Scientist: This site on Cys-tRNA(Pro)/Cys-tRNA(Cys) deacylase mixes acidic and basic side chains with histidines and nonpolar patches, mostly on loops. How does a nanobody satisfy the charges while covering the greasy parts?

The target is MAKKKKLKKTLVDQILDKAKIAHESLDFNGLDGELPAGIERSSIFKTLALIGDKTGPLIGIVPITEHLSEKKFAKVSANKKVSMIPQKDLEKTTGYIHGANNPVGIRQRHNFPIYIDQVALEMGQMIVSAGELKRSIRIDSQVLADFVSADFADIKE

The starting nanobody is QVQLVESGGGSAQPGGSLRLSCAVSGSISNIVLMGWFRQAPGKQRELVARILSRSGKTNYADSVKGRFTISRDNGWNTVYLQSNSLKPEDSAVYYCNVLVFYKPTLSTDDYWGQGTQVTVSS

A model of the two together, with the target as the first chain:
Amino acid sequence: MAKKKKLKKTLVDQILDKAKIAHESLDFNGLDGELPAGIERSSIFKTLALIGDKTGPLIGIVPITEHLSEKKFAKVSANKKVSMIPQKDLEKTTGYIHGANNPVGIRQRHNFPIYIDQVALEMGQMIVSAGELKRSIRIDSQVLADFVSADFADIKE
Amino acid sequence: QVQLVESGGGSAQPGGSLRLSCAVSGSISNIVLMGWFRQAPGKQRELVARILSRSGKTNYADSVKGRFTISRDNGWNTVYLQSNSLKPEDSAVYYCNVLVFYKPTLSTDDYWGQGTQVTVSS
Repeated sequence: MAKKKKLKKTLVDQILDKAKIAHESLDFNGLDGELPAGIERSSIFKTLALIGDKTGPLIGIVPITEHLSEKKFAKVSANKKVSMIPQKDLEKTTGYIHGANNPVGIRQRHNFPIYIDQVALEMGQMIVSAGELKRSIRIDSQVLADFVSADFADIKE
Repeated sequence: QVQLVESGGGSAQPGGSLRLSCAVSGSISNIVLMGWFRQAPGKQRELVARILSRSGKTNYADSVKGRFTISRDNGWNTVYLQSNSLKPEDSAVYYCNVLVFYKPTLSTDDYWGQGTQVTVSS
């Protein structure tokens, strides 16, 4: 027996629900780091904060199994150089700790440019943090990009 | 905890070779990929080469294709960079990197070595 637990809405869930944006709320607590059937590591995306020399803060979103290419990202974002924001400064910059950083919550607070790696379009759906550790959403990639005003681009290594 | 120790850096003449090594130790069961990055003074840090842990698939920066080869020991978490036909433009600090999947938070973290200097005389 596995009774479905009443799933507490995250702030990200609430934002998307209010906007009538279809998504699936995911709870990875109690799984001891194992992924449920039907979820591959490569479908989980990390939201990285960078500083561009011309734009200031900007956001790159790539699969957790990949590196963001700083060289490609600088070119796409019209910066000469970009640098990763140190993990110790992440919460100050985005409002989220490592593992909880996410484009929905970031867009609610900031107008930072957001870029999603083009592989997300190929996948059709993507999983991003819901702003709390071990809580995520699964959402149509184009729908997410439209909602947070993100661009798709080739930004991963 | 994951620890990275680079070795094999040093000085070379143009056209020479160096073999860089990175010994990876600690709790390493979830390595996704291993790679080498480099950074010259005033330049953007750049990927040199990487190898996926499971498949062994490799990727190289255009600037080193045909000259550098990334490899690893079977059964050991050691990654190598065989750097042939060295040019003055290859002078940089070379960093070993591993990307590790951390199951408790379903996230990945980077681990970096201290770096090893490669200097190719002009």

Colleague: The structures and the binding verdicts here are all computed, and none has been checked by experiment. Numbering runs sequentially along each chain, without an antibody scheme. Each trial is compared with the best design so far, initially the starting nanobody.

Scientist: What happens with glutamine in place of Leu33 in CDR1 and serine in place of Phe101 in CDR3?

Colleague: Predicted binding is much weaker. Leu33 rests against the target's His67, and Phe101 against its Arg41 and Ile64. The variant has no reliable pose. Losing nonpolar cover may be the cause, but the edits cannot be separated.

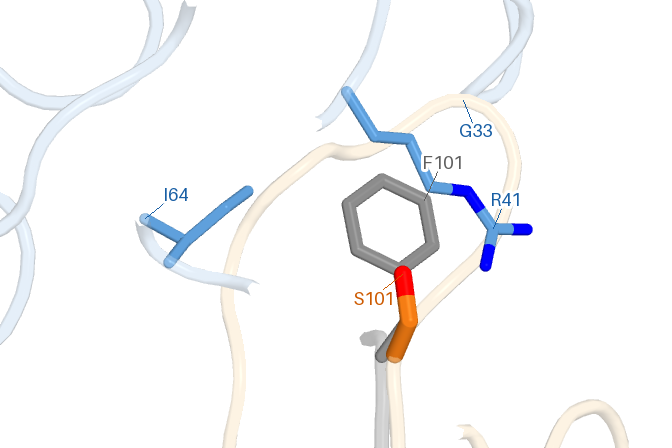
Serine in place of Phe101, overlaid on the earlier pose near Arg41 and Ile64, with the old side chain gray, the new one orange and target residues blue. These views use one predicted model apiece and draw its polar contacts as dashes; the text counts only contacts that most of the models share.

Scientist: And lysine in place of Leu99 with glutamine in place of Asp109, both in CDR3?

Colleague: That ranks far worse. Leu99 lies against the target's Thr65 and Glu66, while Asp109 hydrogen-bonds to its His98. The pair puts a charge at a packing position and neutralizes a histidine's partner, and no trustworthy complex emerges.

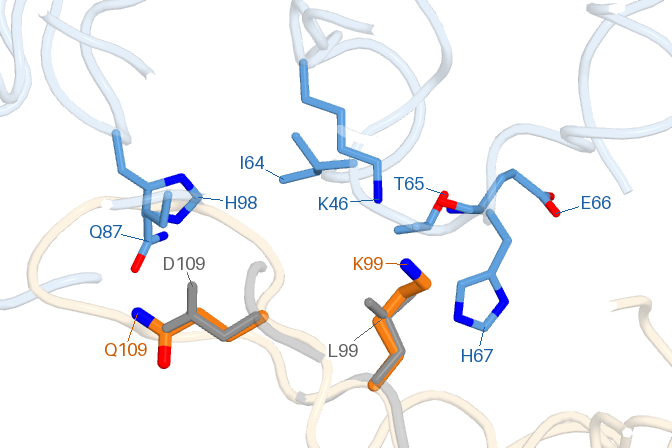
Lysine in place of Leu99 and glutamine in place of Asp109, overlaid on the earlier pose near Thr65, Glu66 and His98.

Scientist: What about valine in place of Leu99 and asparagine in place of Asp110?

Colleague: These are predicted to impair binding severely, and the pose is again uncertain. Valine has less reach than leucine, and asparagine removes the charge from a CDR3 residue that hydrogen-bonds to the target's His67. Either could matter.

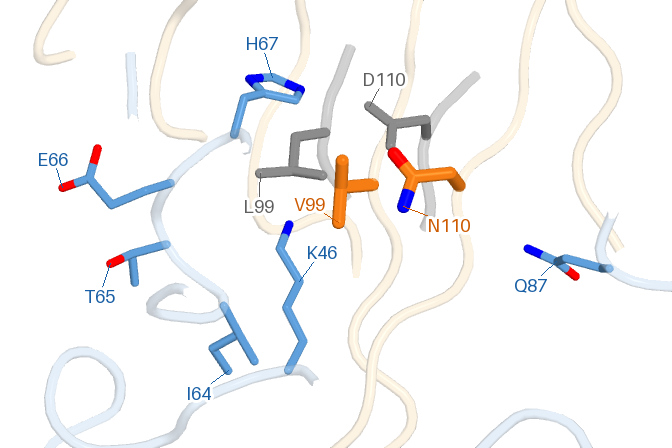
Valine in place of Leu99 and asparagine in place of Asp110, near Thr65, Glu66 and His67.

Scientist: How does phenylalanine in place of Leu33 fare with serine in place of Asn97?

Colleague: It ranks far worse. Both original residues meet the target's His67, Leu33 by packing and Asn97 from CDR3 by a hydrogen bond. A ring might crowd the histidine and serine might fall short, but there is no dependable pose to check.

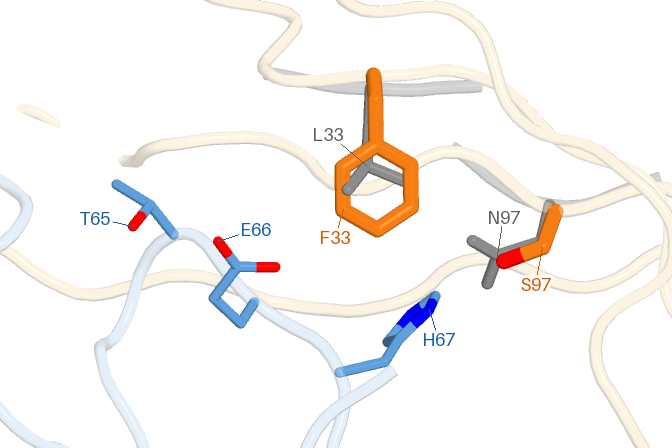
Phenylalanine in place of Leu33 and serine in place of Asn97, near His67.

Scientist: Suppose we have proline in place of Val32 and aspartate in place of Asn97?

Colleague: Predicted binding is far weaker, with no settled placement. Val32 normally touches the target's Thr65. Proline may distort CDR1, while aspartate removes Asn97's hydrogen-bond donor beside the target's His67.

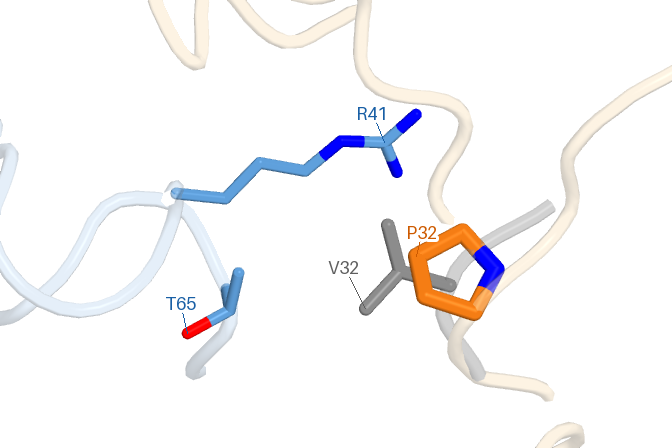
Proline in place of Val32, overlaid on the earlier pose near Arg41 and Thr65.

Scientist: What does aspartate in place of Asn30 do in CDR1?

Colleague: It is predicted to improve binding. Asn30 only grazes the target's Arg41, whereas aspartate, similar in shape but negatively charged, forms a salt bridge with it. This becomes the best design so far.

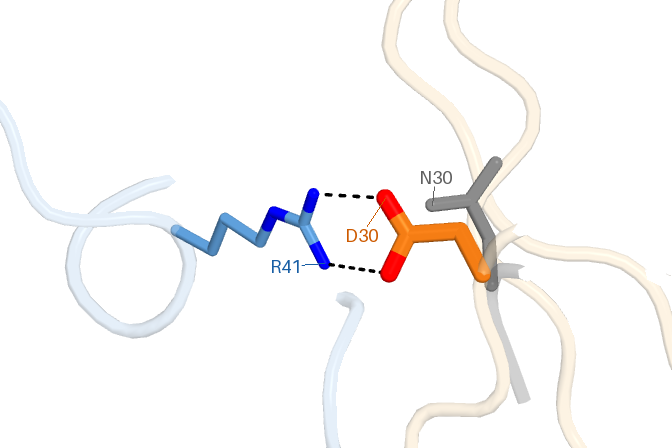
Aspartate in place of Asn30, beside Arg41.

Scientist: And glutamate in place of Ser107 in CDR3?

Colleague: That ranks worse. Serine brushes the target's His98, while glutamate lies against its Gly99 without gaining a charged partner. The binder's Lys103 also loses its salt bridge to the target's Glu34, so the longer side chain may unsettle the loop.

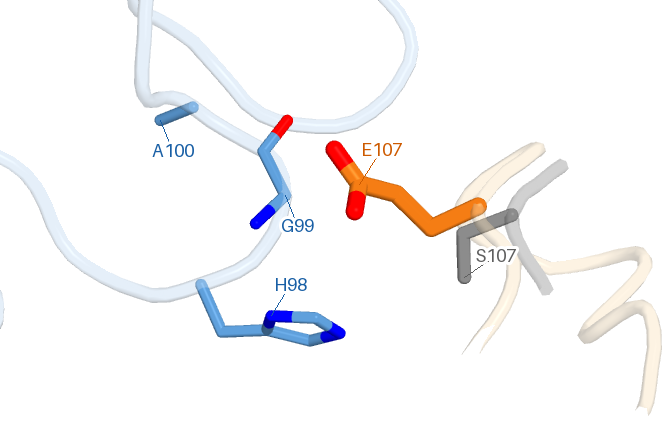
Glutamate in place of Ser107, near His98 and Gly99.

Scientist: What about glutamine in place of Asn97?

Colleague: Predicted binding is much weaker. Glutamine keeps the hydrogen bond to the target's His67 and adds packing against it, so the contacts do not explain the loss. The extra methylene may fit poorly here.

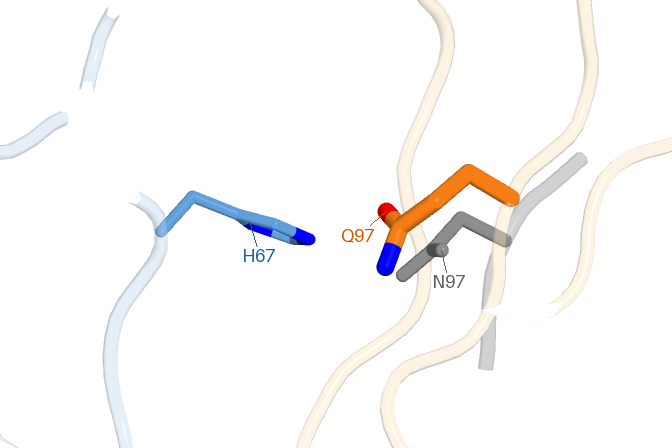
Glutamine in place of Asn97, beside His67.

Scientist: How about isoleucine in place of Val32 and tryptophan in place of Asp110?

Colleague: The pair ranks far worse and yields no credible pose. Isoleucine adds bulk by the target's Thr65, and tryptophan replaces a small hydrogen-bond partner of its His67 with a large ring. Crowding is plausible, though unconfirmed.

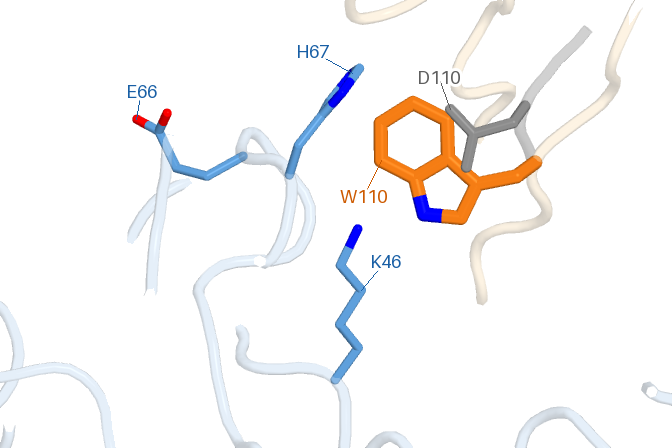
Tryptophan in place of Asp110, near Lys46, Glu66 and His67.

Scientist: And serine in place of Leu99?

Colleague: This is predicted to impair binding greatly. In the best design so far, leucine nestles against the target's Thr65 and His67. Serine instead hydrogen-bonds to its Lys46, and the nanobody docks differently. Leucine's nonpolar bulk probably helps hold the original arrangement.

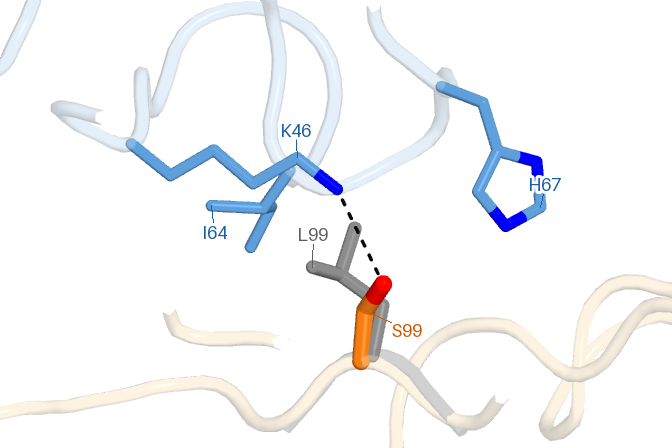
Serine in place of Leu99, with the old binder overlaid on the new pose near Lys46, Ile64 and His67.

Scientist: What comes of glutamate in place of both Ser107 and Asp109?

Colleague: The design ranks worse. Glu107 only skims the target's Gly99, and Glu109 holds no lasting contact where aspartate bonded to its His98. The bridge from Lys103 to the target's Glu34 disappears too. Keeping the charge at 109 evidently does not ensure the hydrogen bond.

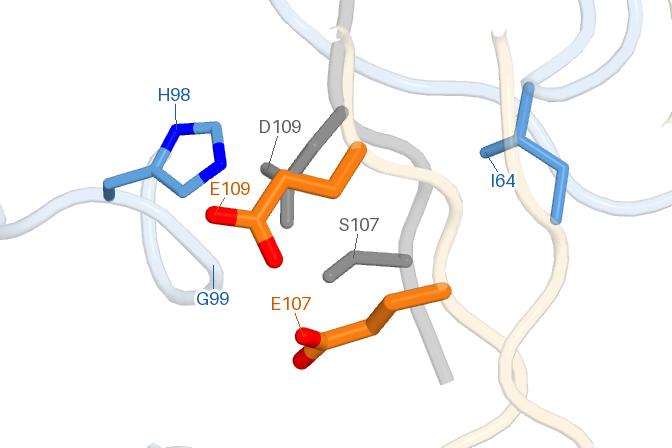
Glutamate in place of Ser107 and Asp109, near His98 and Gly99.

Scientist: And aspartate in place of Lys103 with glutamate in place of Ser107?

Colleague: Predicted binding is weaker. Asp103 trades the bridge to the target's Glu34 for one to its Lys134 and bonds to its Gly33 backbone, but sits near its like-charged Asp32. Glu107 meets the target's Gly99. The binder's Thr108 gains a hydrogen bond to the target's Lys46, while Leu106 leaves its Leu35. The gains apparently fail to cover the costs.

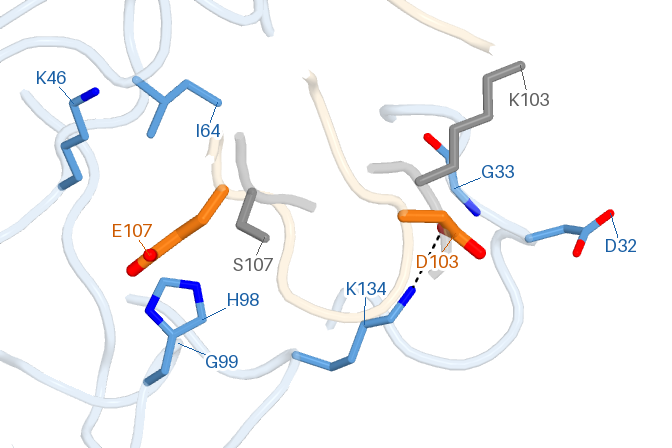
Aspartate in place of Lys103 and glutamate in place of Ser107, near Asp32, Gly33, Gly99 and Lys134.

Scientist: What about threonine in place of Leu33 and leucine in place of Phe101?

Colleague: That ranks better and becomes the best design so far. Both smaller residues make only light contact, Thr33 with the target's Thr65 and His67, and Leu101 with its Arg41 and Ile64. Elsewhere, the binder's Arg50 gains a hydrogen bond to His67, Phe37 reaches Glu157 and Thr105 meets Gly99, although its Asp30, Glu46 and Lys103 lose salt bridges. The interface may be settling differently, but neither edit can take the credit alone.

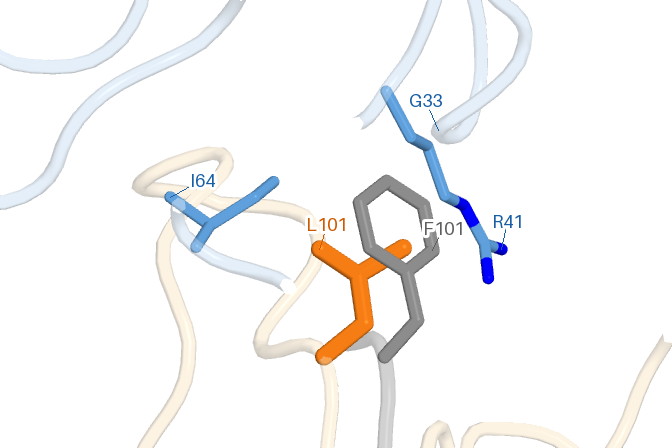
Leucine in place of Phe101, near Gly33, Arg41 and Ile64.

Scientist: On that background, how do aspartate in place of Lys103 and glutamate in place of Ser107 fare?

Colleague: They are predicted to impair binding. Lys103 touches the target's Gly33, whereas aspartate finds no stable partner. Position 107 moves from grazing the target's Lys46 and Ile64 to lying against its Gly99. The binder's Glu46 regains its bridge to the target's Lys71, but that is not enough.

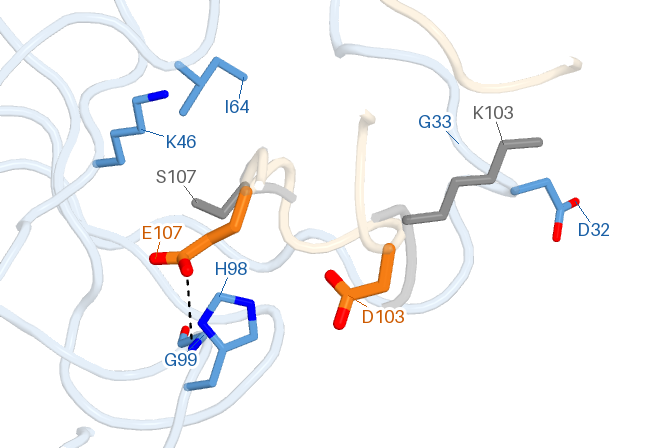
Glutamate in place of Ser107 and aspartate in place of Lys103, near Asp32, Gly33 and Gly99.

Scientist: And phenylalanine in place of Leu101 with valine in place of Thr105?

Colleague: Predicted binding is stronger, making this the best design so far. The restored ring sits firmly against the target's Arg41 and Ile64. Valine, with a methyl where threonine has a hydroxyl, keeps contact with the target's Gly99 and Leu133 and adds His98. The binder's Asp30 and Glu46 recover their salt bridges, and Leu106 shifts from the target's Leu35 and Ile44 to its Lys134. Better nonpolar packing is a likely reason, though the edits are not tested separately.

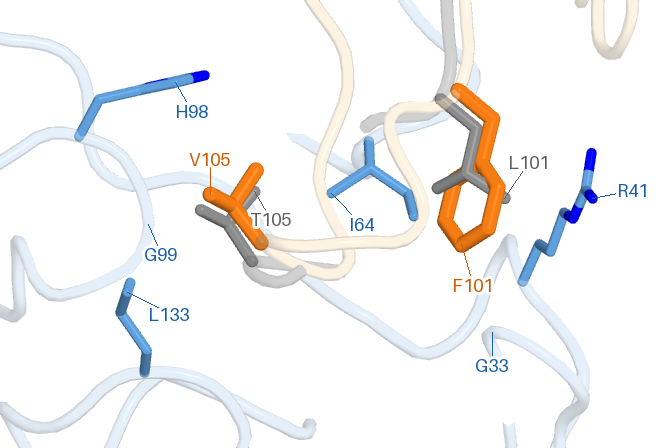
Valine in place of Thr105 and phenylalanine in place of Leu101, near Arg41, Ile64, His98, Gly99 and Leu133.

Scientist: What happens with valine in place of Leu106 and arginine in place of Asp109?

Colleague: The result ranks far worse. Leu106 spans the target's Phe28, Gly33 and Lys134, but valine reaches only Phe28. Arginine loses aspartate's hydrogen bonds to the target's Gln87 and His98. The links from Glu46 to the target's Lys71 and from Arg50 to its His67 also vanish. Shorter reach and reversed charge may both contribute.

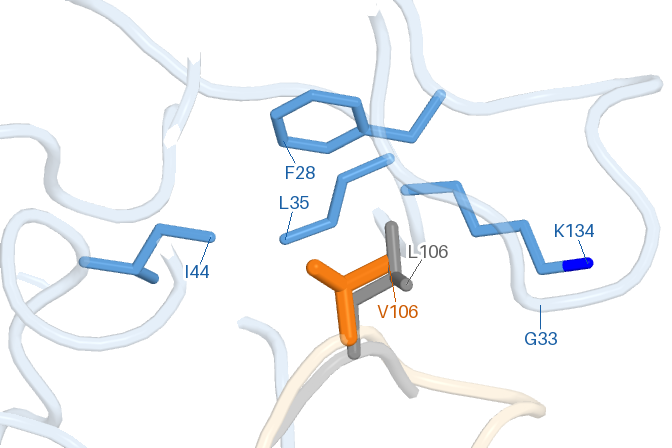
Valine in place of Leu106, near Phe28, Gly33 and Lys134.

Scientist: And tyrosine in place of Val32 with lysine in place of Arg50 in CDR2?

Colleague: Predicted binding is far weaker. Tyrosine still touches the target's Thr65. Lysine keeps the salt bridge to its Glu66 but loses the bond to His67, which arginine's broader tip makes as well. Asp30 also loses the target's Arg41, Leu99 its Thr65, and Leu106 its Lys134, suggesting a wider disturbance from either edit or both.

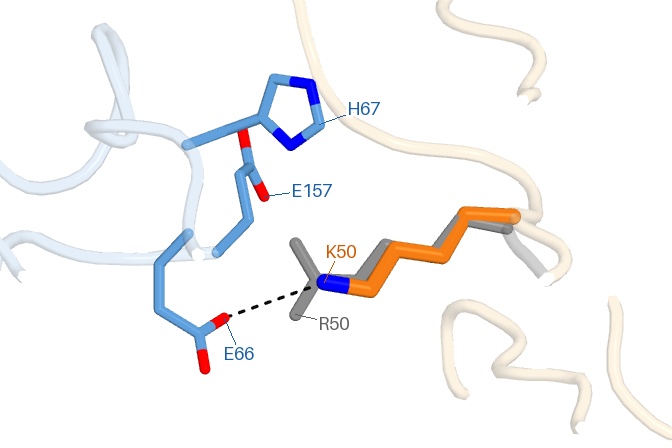
Lysine in place of Arg50, near Glu66, His67 and Glu157.

Scientist: Which design comes out best overall?

Colleague: The one with aspartate in place of Asn30, threonine in place of Leu33 and valine in place of Thr105, with Phe101 restored. It ranks far better than the start, and its interface is predicted with confidence.

Its sequence is QVQLVESGGGSAQPGGSLRLSCAVSGSISDIVTMGWFRQAPGKQRELVARILSRSGKTNYADSVKGRFTISRDNGWNTVYLQSNSLKPEDSAVYYCNVLVFYKPVLSTDDYWGQGTQVTVSS

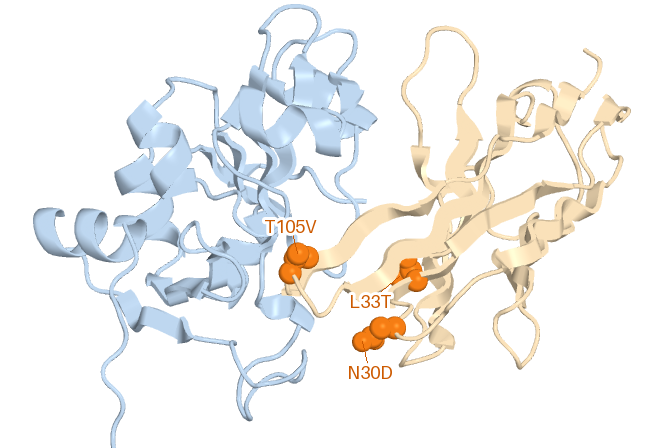
The whole final complex, with the target pale blue, the binder pale orange and side chains that differ from the start as orange spheres.

Scientist: So what does this target want from a binder?

Colleague: The predictions favor a close fit around the target's His67, with the binder's Asn97, Asp110 and Arg50 supplying hydrogen bonds and Leu99 and Phe37 supplying nonpolar cover. They favor complementary charges, pairing the binder's Asp30, Arg50, Arg45 and Glu46 with the target's Arg41, Glu66, Glu70 and Lys71, respectively. The best design also has compact residues at 32 and 33, nonpolar Phe101, Val105 and Leu106 against the target's loops and Arg41, and a short acid at 109 for its Gln87 and His98.

The clearest things to avoid are lengthening Asn97, putting a small polar residue at 99, and placing glutamate at 107. Bulk at 32 or 110, lysine at 50, a shorter side chain at 106 and charge reversal at 103 or 109 also look unfavorable, though that evidence comes only from paired edits.